Substitutions in a nanobody against a VRR-NUC domain-containing protein

The target is a bacterial VRR-NUC domain-containing protein: MKESEIQAQIRDYLRWTGWFVVKIHQSLGSYRGIADLYALRDGQHVWIEVKRPDGRQSEYQKRFQRDIEKHGGTYILARSVADVEHLAGEKQLQLDRR

The starting nanobody, numbered sequentially along its chain, is: EVQLQASGGGFVQPGGSLRLSCAASGATLSSYLNGWFRQAPGKEREFVSAISNPANLYHYYADSVKGRFTISRDNSKNTVYLQMNSLRAEDTATYYCAWRESDDGDYSYFYWGQGTQVTVSS

Computed backbone of the complex, before any changes:
């Protein structure tokens, strides 16, 4: 399965369970090693790096993870939806756009 | 206009089974994420299960229902099913089917059908 397909499944799951999810596009001005996704729900925020089962973090990605965790942030290395299922919890979802 | 009709609820004893159906008009369900949510009295609506489009097919389940509930879709009937086995009192709720349309923004919108009542009691 392509990494992009795994990422799409993770985004869908998080959105179903009430998270505001932003896909991070790395560009020249981006923080080196920045994670693929940022998720926010009720003041809780999580950085998520998506990899194929056999994929590895780059040295820059490992540095980003350490920097996030050093400052009290949450970082998840996810290889499937299973790795983010614990983020679901009971939450009210955004149900319509009145 | 998209309309969703949920059905199949009822009264059942603990350990029993029910199959919920969600039929759609005004849209083709296989092109979208289709899902089930439930709301018990005094609680917030919570996610139960979802099925994605065929191009990147995935079956999503809340931890509380894994192994007991199975989601499926019959494209020829434009209908999503939730097979609920080994039902427990805690599964008592109004069940809502929903679907989401992806747009070009940051948010996907949910469309909700009318709920169907599931009551699990002795």
């Amino acid at each position: 399965m392509k990494e992009s397909e795994i990422q799409a499944q993770i985004r869908d799951y998080l959105r179903w369970t009430g998270w505001f999810v932003v896909k991070i596009h790395q560009s020249l001005g981006s923080y080196r090693g920045i994670a693929d996704l940022y998720a926010l729900r009720d003041g809780q925020h999580v950085w998520i790096e998506v990899k194929r089962p056999d994929g590895r973090q780059s040295e820059y990605q490992k540095r980003f993870q350490r920097d996030i965790e050093k400052h009290g942030g949450t970082y998840i290395l996810a290889r499937s939806v299973a790795d983010v299922e614990h983020l679901a919890g009971e939450k009210q979802l955004q149900l319509d756009r009145r | 206009e998209v309309q969703l009709q949920a059905s199949g609820g009822g009264f059942v004893q603990p350990g029993g089974s029910l199959r919920l159906s969600c039929a759609a008009s005004g849209a083709t369900l296989s092109s979208y994420l289709n899902g089930w949510f439930r709301q018990a009295p005094g609680k917030e609506r919570e996610f139960v299960s979802a099925i994605s489009n065929p191009a990147n097919l995935y079956h999503y389940y809340a931890d509380s229902v894994k192994g007991r509930f199975t989601i499926s879709r019959d494209n020829s009937k434009n209908t999503v099913y939730l097979q609920m086995n080994s039902l427990r009192a805690e599964d008592t709720a109004t069940y809502y089917c929903a679907w989401r349309e992806s747009d070009d923004g940051d948010y996907s919108y949910f469309y909700w059908g009318q709920g169907t009542q599931v009551t699990v009691s002795s």

All structures here, and all gains or losses in binding, are computed rather than measured.

The first mutant has methionine in place of Arg100 and tyrosine in place of Ser108, both in CDR3. Arg100 lies against the target's Trp16 and similarly charged Arg15, while Ser108 makes no lasting contact. The modelled interface improves, and this becomes the incumbent. Met100 packs against target Asp12, Arg15 and Trp16, and Tyr108 against Arg15, although the nanobody's Asn56 and Tyr60 lose hydrogen bonds. Relieved repulsion and extra packing around Arg15 probably help, but the substitutions cannot be credited separately.

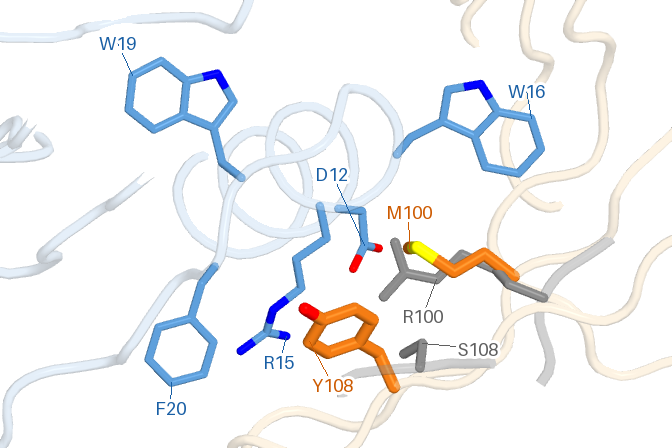
Methionine for Arg100 and tyrosine for Ser108 near target Asp12, Arg15 and Trp16, with old side chains gray, new ones orange and target residues blue. Throughout, dashed lines are the polar contacts of just the one model drawn; only those that persist from model to model count as bonds in the text.

Next come isoleucine in place of Leu33 and tryptophan in place of Gly35, in CDR1. Leu33 rests on target Asp12 and Trp16, and Gly35 grazes Trp16. The mutant scores far below the incumbent. It has no reliable placement on the target, possibly because tryptophan crowds the space Trp16 occupies.

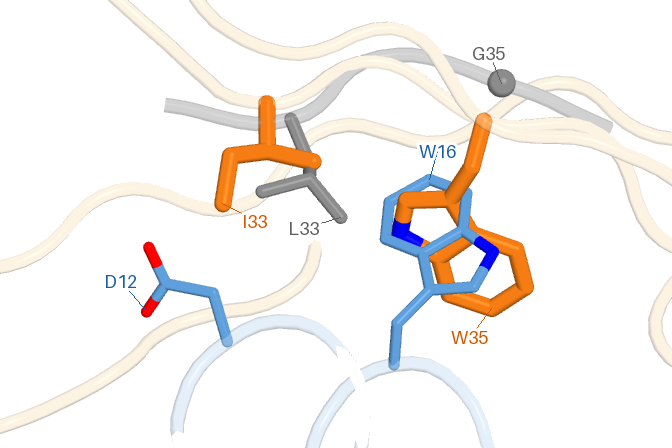
Isoleucine for Leu33 and tryptophan for Gly35, superimposed on the incumbent's pose beside target Asp12 and Trp16.

Phenylalanine in place of Tyr58, in CDR2, is paired with alanine in place of Gly105, in CDR3. Tyr58 touches target Met1 and Gln9, and the Gly105 backbone hydrogen-bonds to target Arg15. Computed binding is about the same, so the incumbent stays. Phe58 still meets Gln9, while Ala105 lets go of Arg15. The nanobody's Ser102 and Asp103 bond to that arginine instead, which may compensate.

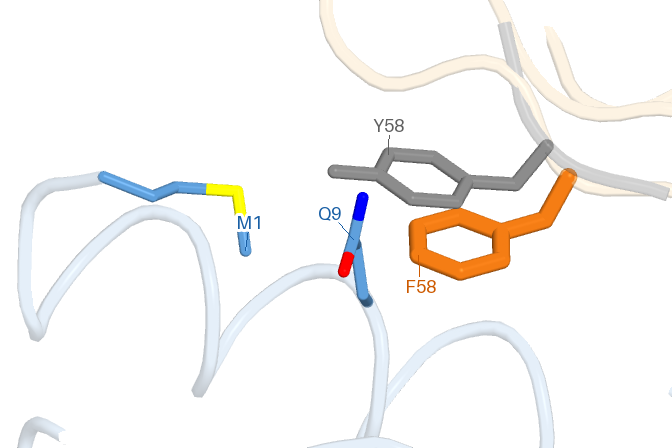
Phenylalanine for Tyr58, with target Met1 and Gln9.

In CDR1, serine goes in place of Thr28, which has no stable contact, and aspartate in place of Leu33, which lies on target Asp12 and Trp16. The mutant scores about level with the incumbent and is not kept. Asp33 still packs against Trp16 but sits near the negative Asp12. A new hydrogen bond from the nanobody's Tyr108 to the target's Trp19 backbone may offset that repulsion.

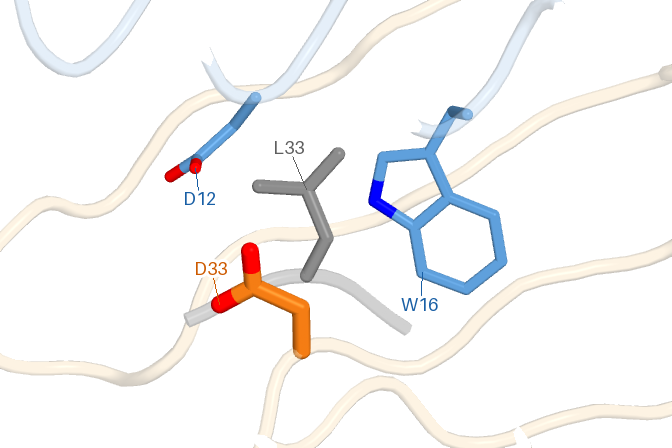
Aspartate for Leu33, with target Asp12 and Trp16.

Another mutant combines alanine in place of Gly35 with asparagine in place of CDR3's Asp103. The old residues only brush target Trp16 and Arg11, respectively. Computed binding goes down sharply, and no dependable pose emerges. Either substitution could be responsible, but the recurrence of position 35 suggests that even a methyl group fits badly there.

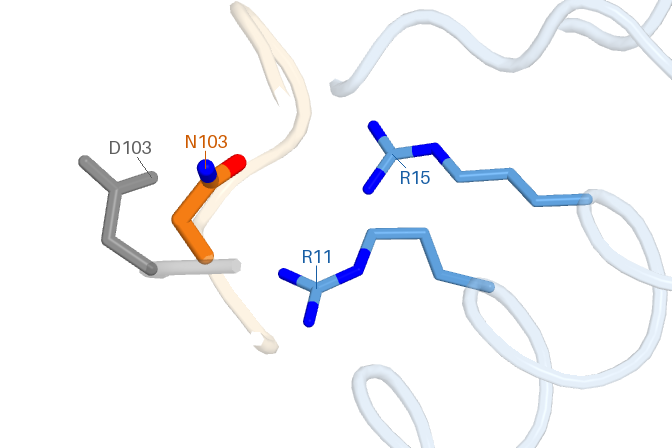
Asparagine for Asp103, with target Arg11 and Arg15.

Asparagine in place of Tyr107 removes a CDR3 ring that hardly reaches target Arg15. This mutant scores above the incumbent and replaces it. Asn107 makes no persistent contact, but the nanobody shifts, and its Asn56 regains hydrogen bonds to target Gln9 and the Glu5 backbone. The benefit therefore seems indirect, coming from how the nanobody sits.

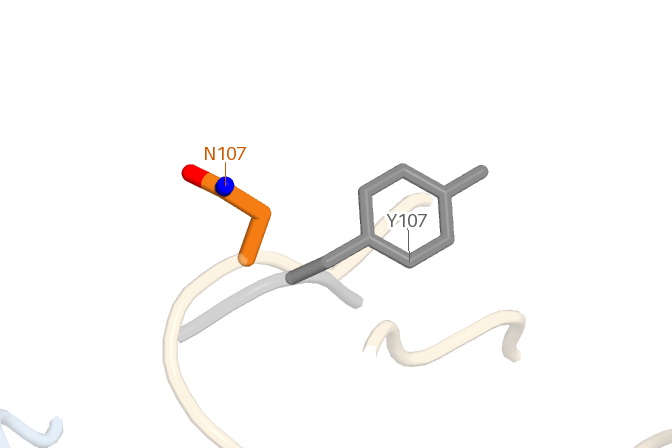
Asparagine for Tyr107, with no target residue close enough to draw.

Valine in place of Gly35 is then combined with histidine in place of Asn56, in CDR2. Gly35 skims target Trp16, and Asn56 holds its recovered bonds to Glu5 and Gln9. The modelled interface deteriorates severely, leaving no trustworthy pose. Crowding at position 35, lost hydrogen bonds at 56, or both could explain it.

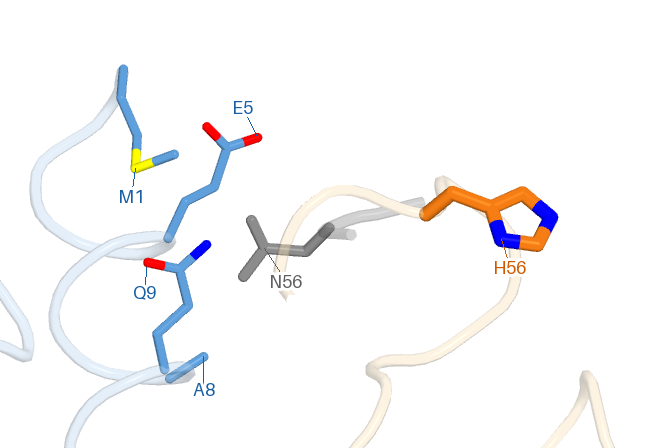
Histidine for Asn56, superimposed on the incumbent's pose near target Met1, Glu5, Ala8 and Gln9.

The following mutant carries tyrosine in place of Leu33 and valine in place of Leu57. Leu33 contacts target Asp12 and Trp16, while Leu57, in CDR2, just grazes target Gln9. Predicted binding is essentially unchanged, and the incumbent stands. Tyr33 keeps the leucine's partners, and Val57 has none. In a shifted pose, the nanobody's Ser49 backbone bonds to Trp16 while Asn56 loses its hydrogen bonds, apparently an even trade.

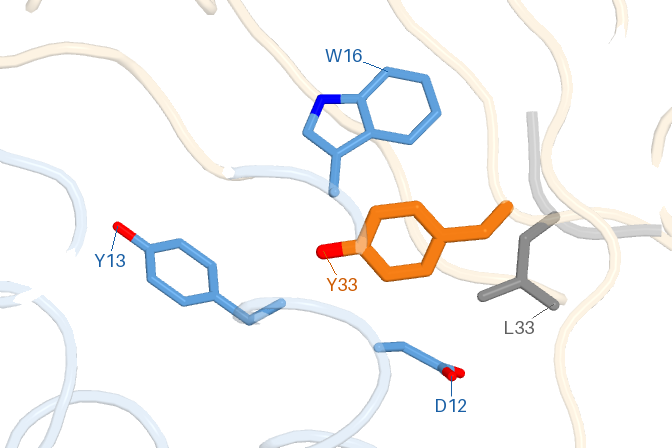
Tyrosine for Leu33, with target Asp12, Tyr13 and Trp16.

Valine in place of Asp106 takes a charge from CDR3, at a position in glancing contact with target Arg15, Lys23 and His25. Computed binding goes up, and the substitution is carried forward. Val106 has no steady partner in this model, but the pose moves, bringing framework Phe47 onto target Tyr13 and letting the nanobody's Tyr108 hydrogen-bond to Arg15. That repositioning may account for the gain.

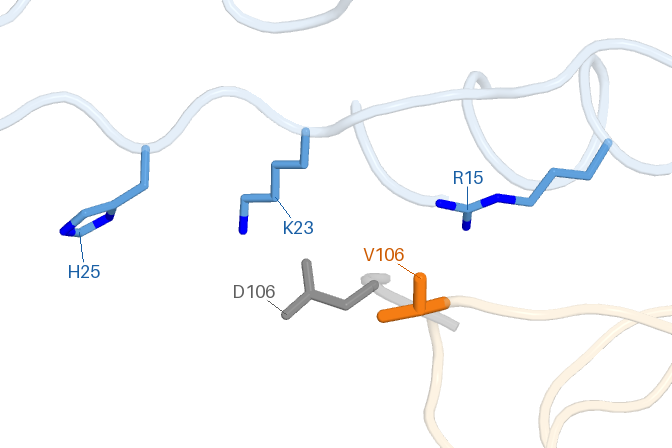
Valine for Asp106, with target Arg15, Lys23 and His25.

Proline in place of Asn53, in CDR2, comes with lysine in place of Tyr109, in CDR3. Neither old residue consistently touches the target. The pair is predicted to boost binding and joins the incumbent. The new residues also lack lasting contacts, yet the pose adjusts so that the nanobody's Met100 returns to target Asp12 and its Ser102 hydrogen-bonds to target Arg11 and Asp12. Altered loop shape is a plausible cause, though which substitution matters is unresolved.

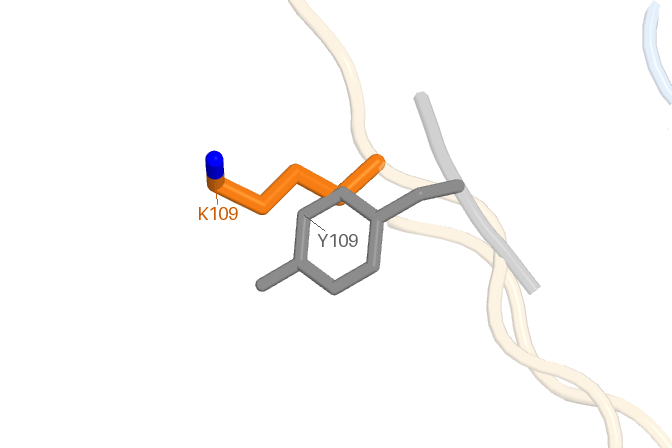
Lysine for Tyr109, with no target residue near enough to show.

Next are isoleucine in place of Gly35, at the edge of target Trp16, and histidine in place of Met100, which covers target Asp12, Arg15 and Trp16. Computed binding drops steeply. Ile35 packs against Trp16 and His100 hydrogen-bonds to it, but the methionine's broad packing is gone, and the nanobody shifts, pulling its Asn56 off target Glu5. The added contacts seem to come at the expense of the overall fit.

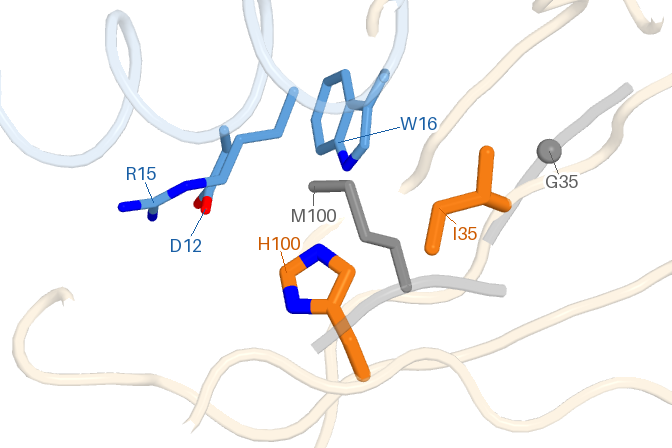
Isoleucine for Gly35 and histidine for Met100, with target Asp12, Arg15 and Trp16.

Leucine in place of Asn56 alters the residue that packs against and hydrogen-bonds to target Glu5 and Gln9. The modelled interface deteriorates greatly. Leu56 touches only target Ala8. Since leucine is similar in size but has no hydrogen-bonding side chain, the asparagine's amide is probably what this site needs.

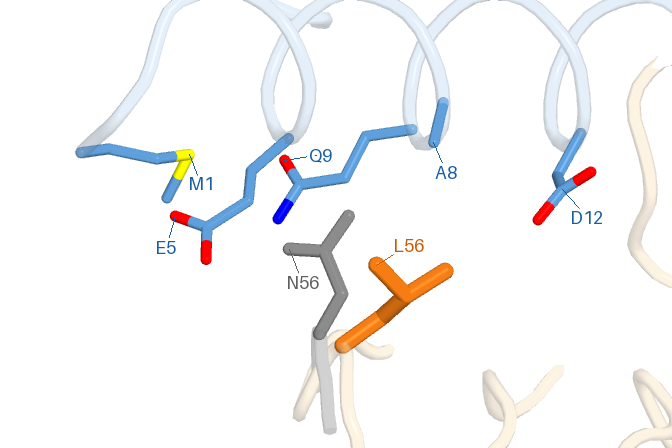
Leucine for Asn56, with target Glu5, Ala8 and Gln9.

Asparagine in place of Tyr58 replaces a ring now lying on target Gln9 and Val81. This mutant scores far below the incumbent. Asn58 keeps Gln9 but loses Val81, and CDR3 gives up hydrogen bonds to target Arg11 and Asp12 while forming others. Given that phenylalanine was tolerated earlier, the ring probably matters more than its hydroxyl.

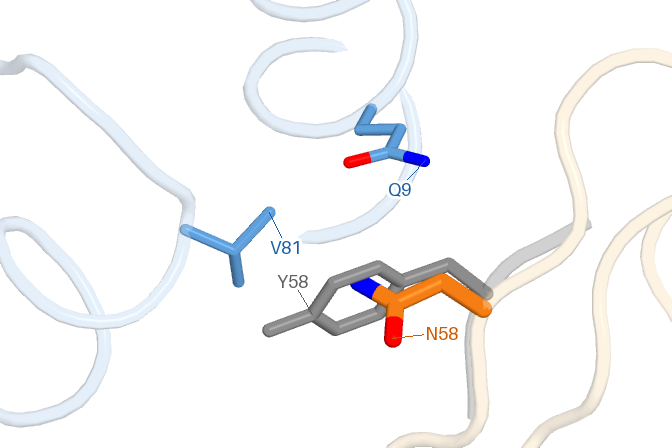
Asparagine for Tyr58, with target Gln9 and Val81.

Valine in place of Leu33 shortens the side chain against target Asp12 and Trp16. Computed binding holds roughly steady, and the incumbent is retained. Val33 reaches both residues, while a shift in pose exchanges contacts elsewhere. The position appears to accept quite different side chains.

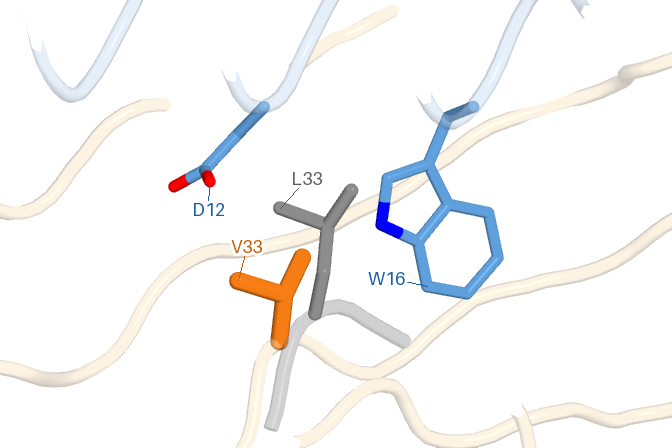
Valine for Leu33, with target Asp12 and Trp16.

Aspartate then goes in place of Tyr108, which packs against target Arg15 and now hydrogen-bonds to target Arg97. The substitution is predicted to diminish binding. Asp108 forms a salt bridge with Arg15, but the Arg97 bond disappears, along with some packing elsewhere on target Asp12, Tyr13 and Trp16. The charge pair apparently cannot repay those losses.

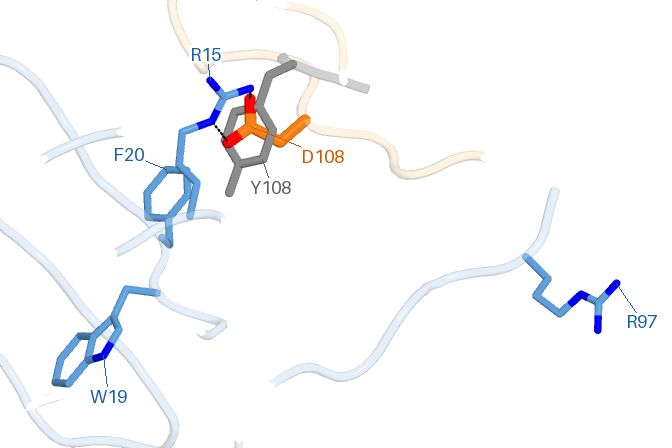
Aspartate for Tyr108, with target Arg15, Trp19, Phe20 and Arg97.

Serine in place of Ala55 adds a hydroxyl at a CDR2 position without a regular target partner. The modelled interface is much the same, and the mutant is set aside. Ser55 finds no partner either, which likely explains the indifference.

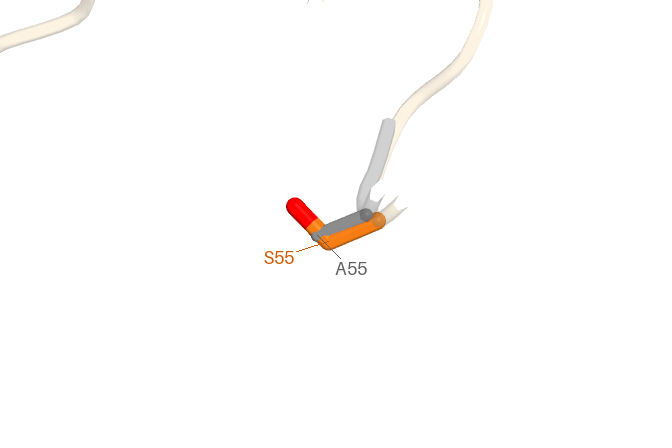
Serine for Ala55, with no target residue within drawing range.

Aspartate in place of Ser31 adds a charge at a CDR1 position with no sustained target contact. The mutant scores on a par with the incumbent and is not adopted. Asp31 remains unengaged, and a new bond from the nanobody's Tyr108 to the target's Trp19 backbone brings no evident advantage.

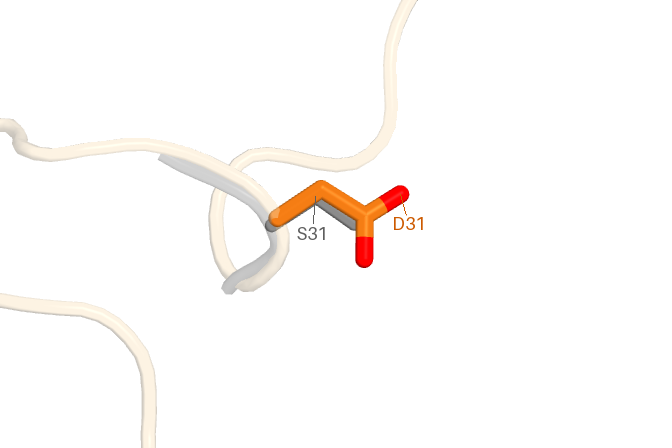
Aspartate for Ser31, with no target residue close enough to appear.

The best design overall scores far above the start and has a confidently predicted interface. It carries Pro53, Met100, Val106, Asn107, Tyr108 and Lys109: EVQLQASGGGFVQPGGSLRLSCAASGATLSSYLNGWFRQAPGKEREFVSAISPPANLYHYYADSVKGRFTISRDNSKNTVYLQMNSLRAEDTATYYCAWMESDDGVNYKFYWGQGTQVTVSS

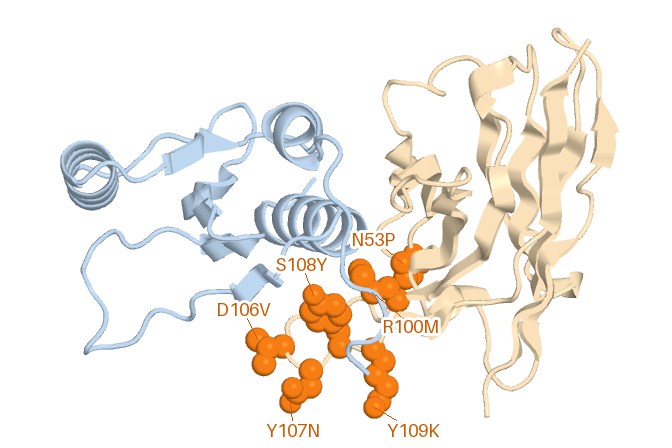
The final complex, with the target pale blue, the nanobody pale orange and side chains that differ from the start as orange spheres.

The predictions favor a binder that surrounds target Trp16 with nonpolar side chains, here Leu33, Phe37, Phe47, Ala50, Ala98, Met100 and Phe110. Position 33 is permissive, whereas Gly35 is best left alone: every mutant that enlarges it scores far lower, though each also carries another substitution. Against the target's Glu5, Gln9 and Val81, the models prefer a hydrogen-bonding asparagine at 56 and an aromatic ring at 58, with framework Tyr60 alongside.

Around target Arg15, they favor uncharged packing from Met100 and Tyr108, while the nanobody's residues 102 to 105 supply polar contacts to target Arg11, Asp12, Arg15 and Lys23. Peripheral loop positions such as 106 and 107 are worth varying, since they seem to influence the pose. The changes to avoid are a nonpolar residue at 56, a small polar one at 58, aspartate at 108 despite its salt bridge, and probably a positive charge at 100.